# Nanobody mutations against a Spirochaetota toxin

The target is a toxin, or possibly one domain of it, from an unclassified member of the Spirochaetota. The site is largely helical, with adjoining loops, and mixes acidic side chains with aromatic and aliphatic ones.

Target sequence: MNFDFNKEKNELIDKERGISFYQVIEIISEKGVLLDINHPNPEKFPNQKMFVIEIDHYTYCIPYVINNETYFLKTIYANRNFLYLLKEDANE

Starting nanobody (VHH), 116 residues: EVQLQASGGGLVQAGGSLRLSCAASRSTSRIALMGWYRQAPGKQRELVASITSTGHIIYPDSVKGRFAISRDNAENTVYLQMNSLKPEDTAVYYCNTLTDNLRRFWGQGTQVTVSS

In silico complex, binder last:
Amino acid sequence: MNFDFNKEKNELIDKERGISFYQVIEIISEKGVLLDINHPNPEKFPNQKMFVIEIDHYTYCIPYVINNETYFLKTIYANRNFLYLLKEDANE
Amino acid sequence: EVQLQASGGGLVQAGGSLRLSCAASRSTSRIALMGWYRQAPGKQRELVASITSTGHIIYPDSVKGRFAISRDNAENTVYLQMNSLKPEDTAVYYCNTLTDNLRRFWGQGTQVTVSS
Repeated sequence: MNFDFNKEKNELIDKERGISFYQVIEIISEKGVLLDINHPNPEKFPNQKMFVIEIDHYTYCIPYVINNETYFLKTIYANRNFLYLLKEDANE
Repeated sequence: EVQLQASGGGLVQAGGSLRLSCAASRSTSRIALMGWYRQAPGKQRELVASITSTGHIIYPDSVKGRFAISRDNAENTVYLQMNSLKPEDTAVYYCNTLTDNLRRFWGQGTQVTVSS
């Protein structure tokens, strides 16, 4: 998988949220994703997809687009609505 | 191209400590992320710790509270302090860098063996 992102956006997210696309890429490469879905708001973001990943026992959403086989990551935000994916008993 | 030189492994009793270090060669690309991975025989390689140039750290639960990663940006060197070592920490430990243009480079690995 080839990734890219806006470096100025990465600096803002790092400063504001304490996380970076570099860490997201490492997590995706090492652990994979919990979900890879179409963006849940298709009216506002009709051509975006979204990864859901786990960082430190919490779920994060990473909207992205695909350009020429490159996954361009748009942003990173925590989202409690996907916490059900981390519960072992919920799937049994 | 980034070249990585790791050191500090060895044999230690359970409950003991070791400190690993890994120096990265100078490169035209900045090193955005440095980290440590480990691989035990017959197992998949796993992340042990990573640190960005701005100091953001990730630890998996298996090492959180026992291992500490740190980084010297001026020397392009990453360290792993391993405390309260357990036999299950036995593995080859690899340092790793991710450059700001998303190129990944690996060191040759250093053996850590924890006996009970």

All structures and binding changes described here came from computation, not from experiment. Residues are numbered sequentially along each chain, without an antibody numbering scheme.

In the starting model, the binder's Tyr37 and Ser50 hydrogen-bonded to target Glu26, while Thr54 and His56 in CDR2 did so to target Asp14. Binder Ala32, Leu98 and Leu102 lay against target Tyr22. Each round mutated the parent sequence, meaning the best design up to that point, and was compared with it.

## Round 1: I58T and L102F

I58T with L102F gave a far poorer predicted binder. In the parent, CDR2's Ile58 had rested on target Gln23 and Ile27, and CDR3's Leu102 on target Phe3, Phe5, Tyr22 and Ile25. Threonine offers less nonpolar surface and phenylalanine needs more room, but the variant could not be placed reliably, and neither mutation could be singled out.

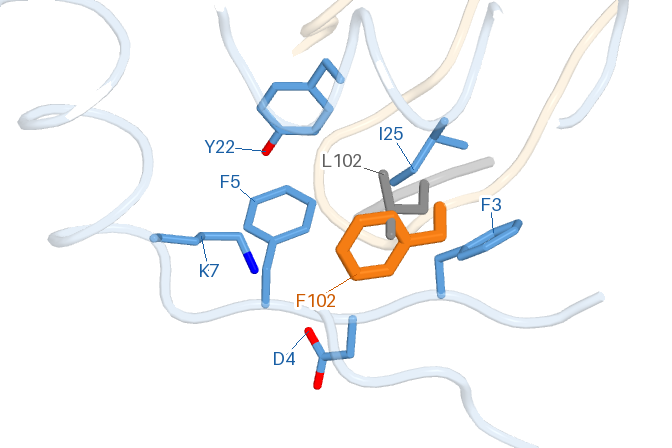
L102F near target Phe3, Phe5, Tyr22 and Ile25, with the old side chain gray, the new one orange and target residues blue. Each close-up shows one of several predicted models, with close polar atoms joined by dashes; some don't hold up in repeat predictions, and the text doesn't count them.

## Round 2: L33I, I58L and R104G

Together, L33I, I58L and R104G were predicted to impair binding severely. CDR1's Leu33 had sat against target Glu26, and CDR3's Arg104 had grazed target Glu26 and Ser29. The mutations moved side-chain branches at 33 and 58 and removed a positive charge near an acidic surface. No dependable pose emerged to show which mattered.

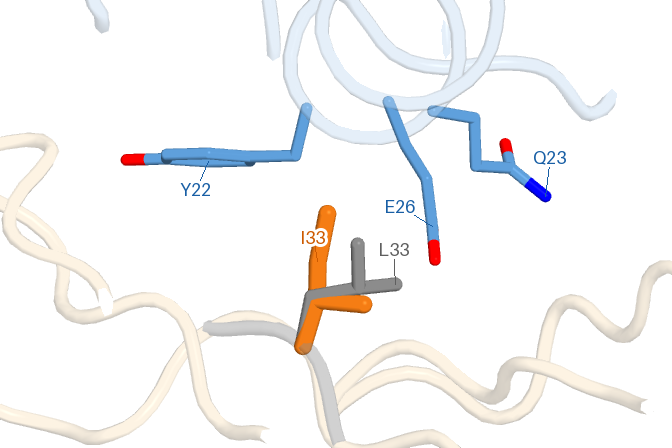
L33I near target Tyr22, Gln23 and Glu26, with the variant overlaid on the parent's pose.

## Round 3: S50P, T54Y and R104G

Predicted binding was much weaker with S50P, T54Y and R104G. Proline removed the CDR2 hydroxyl that had bonded to target Glu26, tyrosine put a large ring where Thr54 had bonded to target Asp14, and Arg104's charge was again lost. Any of these could have contributed, since the modelled complex was too uncertain to interpret.

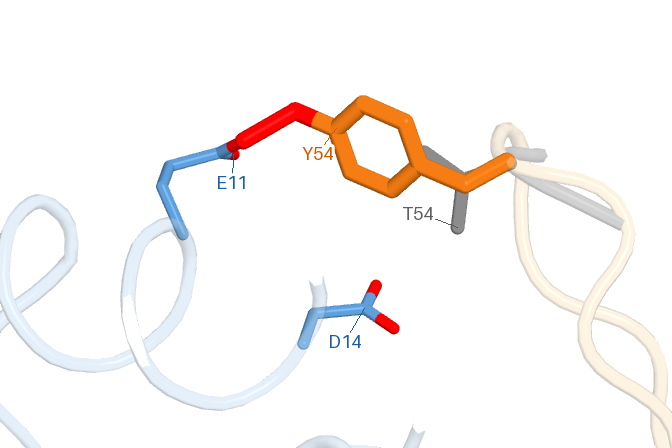
T54Y beside target Glu11 and Asp14.

## Round 4: I58L

I58L alone ranked higher and became the parent sequence. Leucine kept the contact with target Ile27 but not that with Gln23, and binder Leu33 gained contact with target Tyr22 as Leu98 lost it. Leucine's shape may have suited this nonpolar spot better, though the contacts did not clearly explain the gain. Round 2's loss therefore probably involved L33I or R104G.

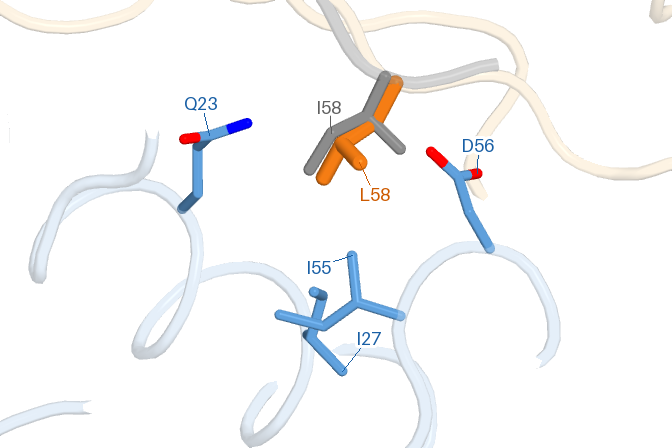
I58L with target Gln23, Ile27, Ile55 and Asp56.

## Round 5: T28S

T28S left predicted binding essentially unchanged and was not kept. Neither threonine nor serine at this CDR1 position made lasting contact with the toxin, so removing a methyl group had little to disturb.

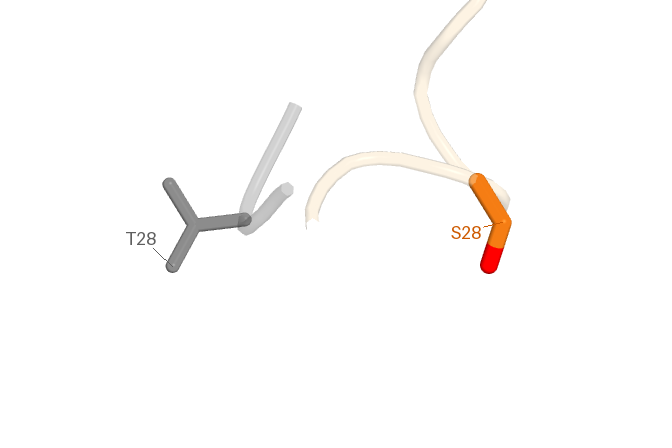
T28S with the old binder overlaid on the new pose and no target residue near enough to draw.

## Round 6: L33I, T52I and L102V

The combination of L33I, T52I and L102V was computed to be strongly unfavorable. Binder Leu33 had contacted target Tyr22 and Glu26, CDR2's Thr52 had brushed target Ser20 and Gln23, and Leu102 had covered the nonpolar patch around target Phe5. Isoleucine at 52 removed a hydroxyl near polar neighbors, but without a credible pose the cause stayed open.

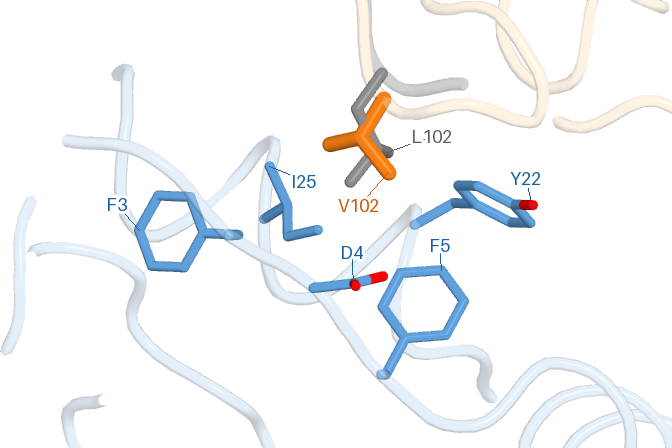
L102V, one of this round's mutations, near target Phe3, Phe5, Tyr22 and Ile25.

## Round 7: L102V

On its own, L102V ranked level with the parent sequence, which was retained. The shorter valine held on to target Phe5 but lost Phe3, Tyr22 and Ile25. Binder Leu98 regained target Tyr22 and Leu47 met target Glu26, perhaps compensating. This pointed to L33I or T52I as the likelier problem in round 6.

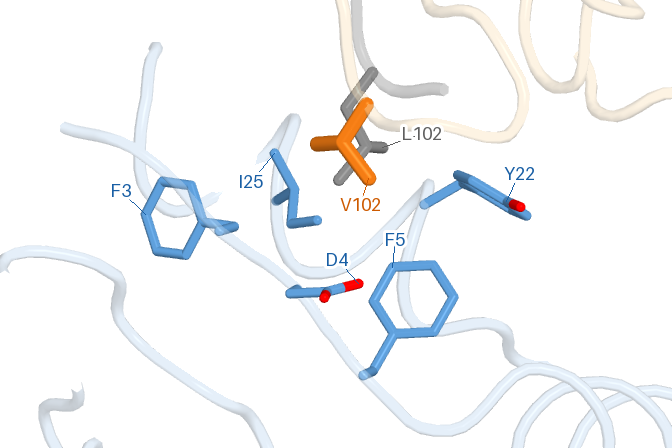
L102V alone, with target Phe3, Phe5, Tyr22 and Ile25.

## Round 8: L98N and T99Q

L98N with T99Q ranked far lower. Both CDR3 residues had only skimmed target Tyr22 in the parent, and the variant had no well-defined placement. Swapping leucine for a polar amide beside an aromatic ring may have been costly, although the glutamine could also have been responsible.

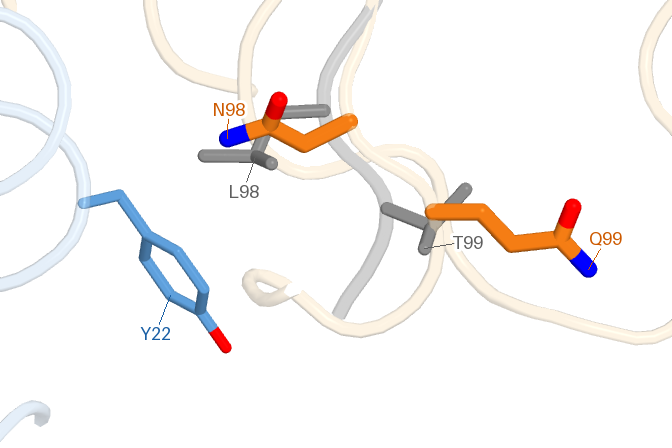
L98N and T99Q near target Tyr22, with the variant overlaid on the parent's pose.

## Round 9: L98I

L98I made a much poorer predicted binder, and its pose was unreliable. Leu98's marginal contact with target Tyr22 did not account for so large an effect. Isoleucine is similarly hydrophobic but branches next to the backbone, so it may have disturbed the shape of CDR3.

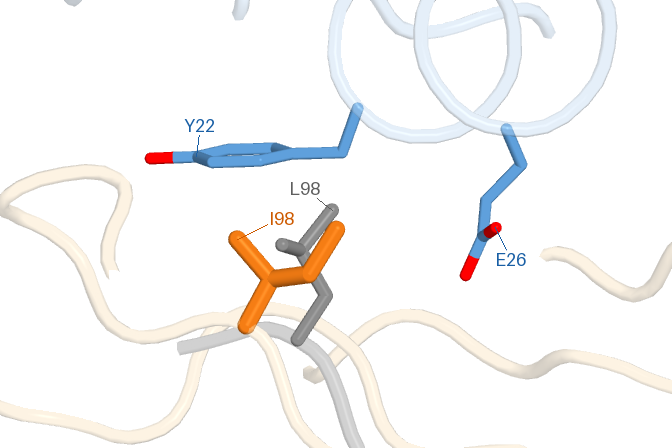
L98I beside target Tyr22 and Glu26.

## Round 10: L33I, T54A and L98W

L33I, T54A and L98W together weakened predicted binding sharply. Alanine could not make Thr54's hydrogen bond to target Asp14, while the other mutations altered shape and bulk beside target Tyr22. No trustworthy complex resulted. L33I had again appeared in a large loss, but it had never been tested alone.

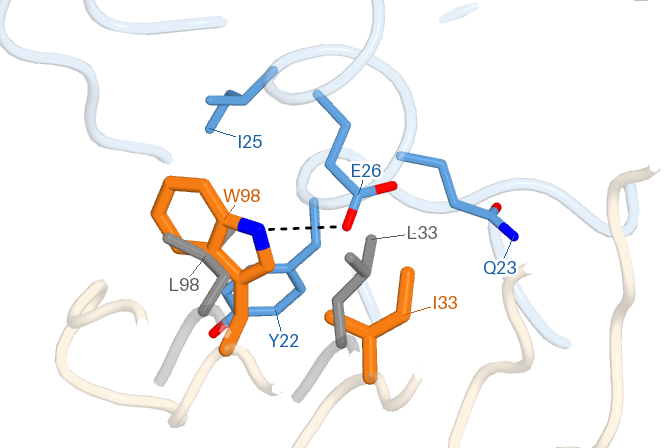
L33I and L98W near target Tyr22, Gln23, Ile25 and Glu26.

## Round 11: T54S and L58K

T54S plus L58K was computed to be highly unfavorable. Serine retained the hydroxyl with which binder Thr54 had bonded to target Asp14, whereas lysine brought a charge to where Leu58 had met target Ile27. Lysine seemed the more disruptive chemistry, but the pose was unresolved and the two were not separated.

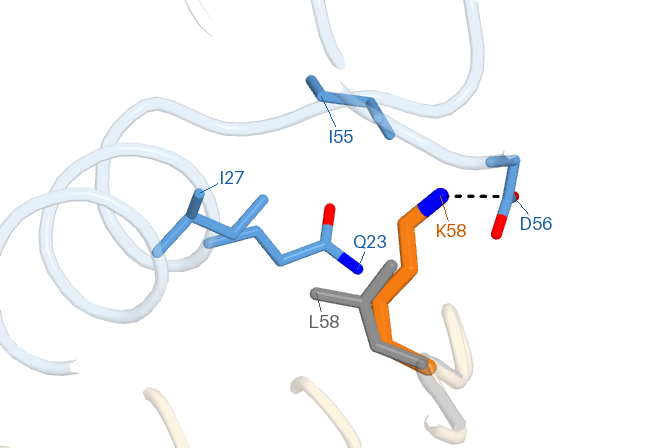
L58K near target Gln23, Ile27, Ile55 and Asp56.

## Round 12: R30S, A32P and H56R

R30S, A32P and H56R produced a better predicted binder, and all three were carried forward. Binder His56 had hydrogen-bonded to target Asp14 and touched Gly18. Arginine kept the Gly18 contact, formed a salt bridge with Asp14 and bonded to its backbone, a good use of a long cationic side chain.

In CDR1, position 30 stayed clear of the target and Pro32 lay on target Tyr22 as alanine had. Binder Leu98 gained target Tyr22 and Ile25, Leu47 shifted from target Glu30 to Glu26, and Asp100 lost its backbone bond to Tyr22. The salt bridge was a plausible source of the gain, but no variant isolated it.

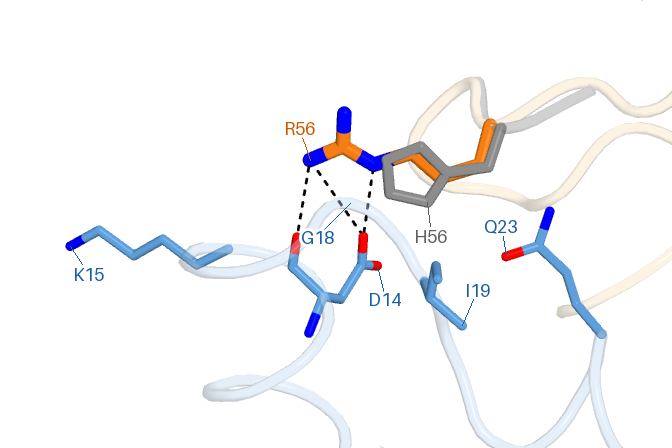
H56R with target Asp14, Lys15 and Gly18.

## Round 13: L98F

L98F was neutral for predicted binding, so leucine stayed. Phenylalanine met target Tyr22 and Ile25 just as leucine had, while binder Leu102 lost target Phe3 and Ile25. Phenylalanine shares leucine's lack of a branch next to the backbone, which may explain why it was tolerated when isoleucine, in an earlier parent, was not.

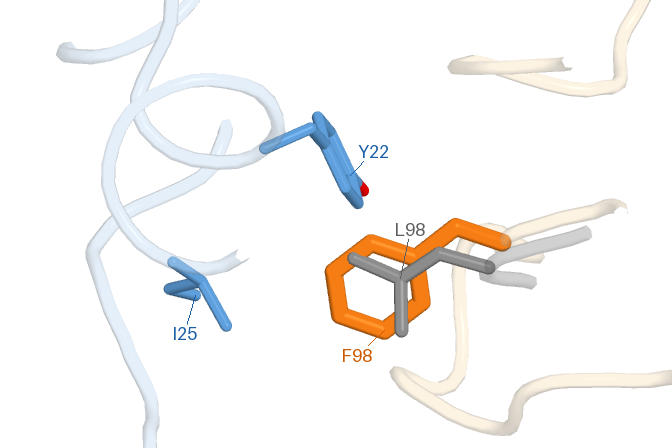
L98F against target Tyr22 and Ile25.

## Round 14: L102V

Tried in the newer parent, L102V again made no appreciable difference to the ranking and was dropped. Valine reached target Phe3 and Phe5 but gave up Tyr22 and Ile25. Binder Leu98 had been covering those residues too, which may have made leucine's extra reach at 102 dispensable.

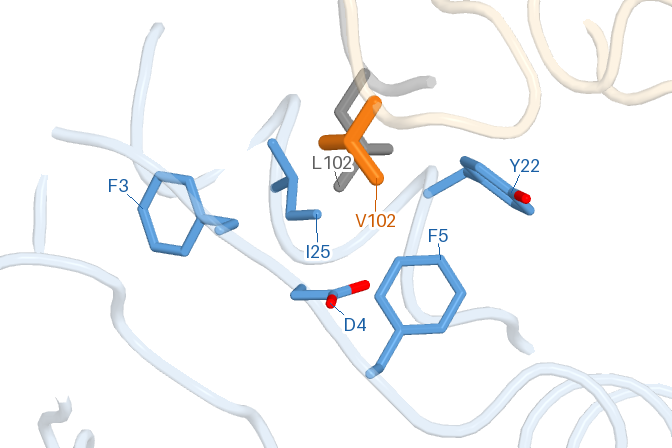
L102V near target Phe3, Phe5, Tyr22 and Ile25.

## Round 15: P32R and L33Y

P32R with L33Y was predicted to improve binding, and the pair entered the parent sequence. Arg32 lay against target Tyr22 as proline had. Tyr33 kept leucine's contacts with target Tyr22 and Glu26 and added Gln23, its broad ring apparently covering more of the helix.

Elsewhere, binder Asn96 gained a hydrogen bond to target Glu26 and Arg104 a salt bridge with Glu30. Binder Leu58 exchanged target Gln23 for Ile55, and Leu47 left Glu26. The benefit may have come from this wider resettling, and neither mutation could be credited alone.

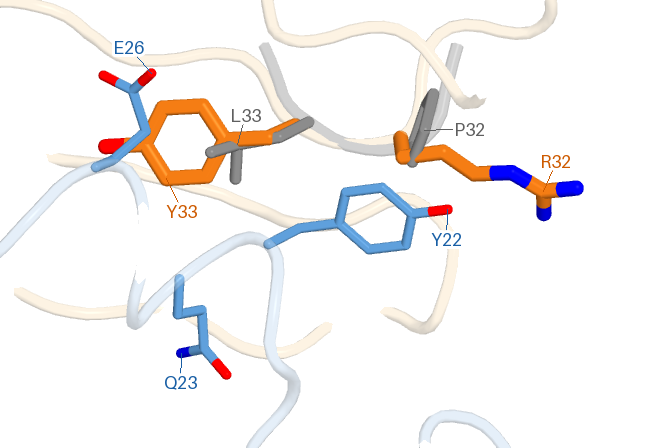
L33Y and P32R with target Tyr22, Gln23 and Glu26.

## Round 16: L58Y, N96H and D100E

With L58Y, N96H and D100E, the design ranked much lower. Binder Leu58 had rested on target Ile55, and in CDR3 Asn96 had bonded to target Glu26 and Asp100 had made a backbone hydrogen bond with target Lys7. Each replacement was larger, so crowding was possible, but the uncertain pose could not confirm it.

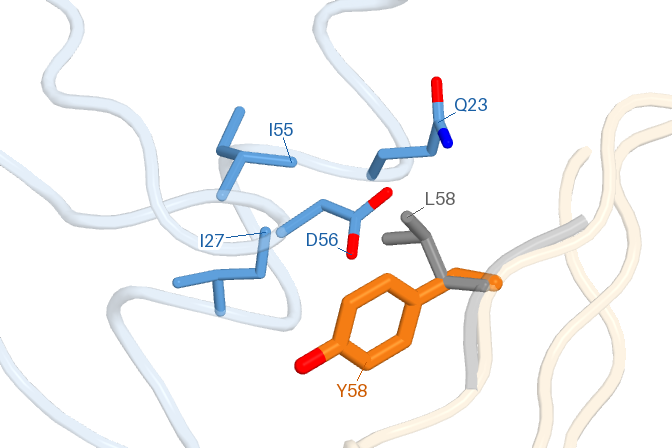
L58Y near target Gln23, Ile27, Ile55 and Asp56, with the variant overlaid on the parent's pose.

## Round 17: Y33R and Y59F

Y33R and Y59F left predicted binding far weaker, with no convincing pose. Arginine replaced the ring that had spanned target Tyr22, Gln23 and Glu26, and phenylalanine removed a hydroxyl from a CDR2 residue only lightly in contact with target Asp56. Losing the ring seemed the likelier cause, despite arginine's potential to pair with Glu26, though neither was tested alone.

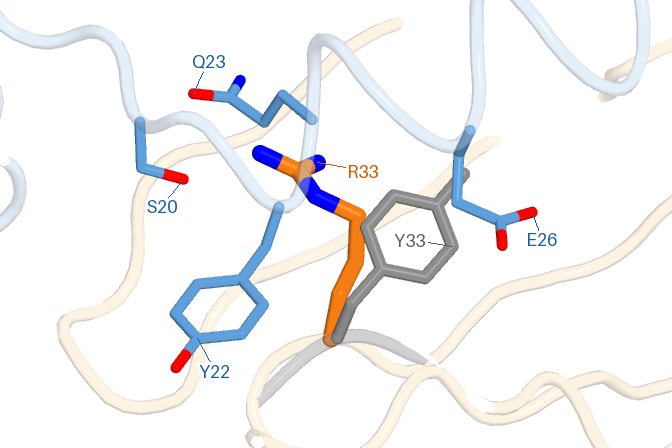
Y33R near target Ser20, Tyr22, Gln23 and Glu26, with the variant overlaid on the parent's pose.

## The resulting design

The best design came from round 15. It carried R30S, A32R, L33Y, H56R and I58L relative to the start, ranked far higher, and had a confidently predicted interface.

Final sequence: EVQLQASGGGLVQAGGSLRLSCAASRSTSSIRYMGWYRQAPGKQRELVASITSTGRILYPDSVKGRFAISRDNAENTVYLQMNSLKPEDTAVYYCNTLTDNLRRFWGQGTQVTVSS

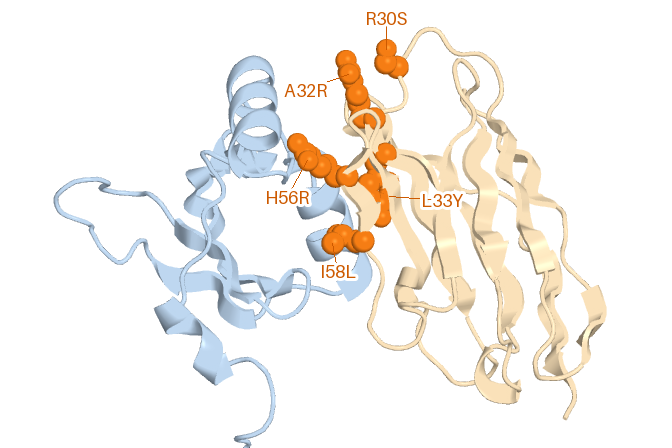
The final complex, with the target pale blue, the binder pale orange and side chains that differ from the start as orange spheres.

## What this target wants from a binder

The predictions favored nonpolar cover around target Tyr22, supplied by binder Tyr33, Leu98, Leu102 and the side chain of Arg32. Position 98 accepted leucine or phenylalanine, and 102 accepted leucine or valine against target Phe5. At 58, facing target Ile27 or Ile55, leucine was preferred to isoleucine.

The target's acids were met by hydrogen-bond donors and positive charges: binder Thr54 and Arg56 at Asp14; Tyr37, Asn96 and Arg104 at Glu26; Arg45 and Arg104 at Glu30; and Lys64 at Asp56. Binder Asp61 bonded to target His57 and Asp100 to target Lys7. Several of these were framework residues that were never varied, so their importance rested on modelled contacts alone.

The clearest thing to avoid was isoleucine at 98. The predictions also argued against isoleucine or arginine at 33, polar or charged residues at 58, replacing Thr54 and glycine at 104, though each of these was seen only alongside other mutations.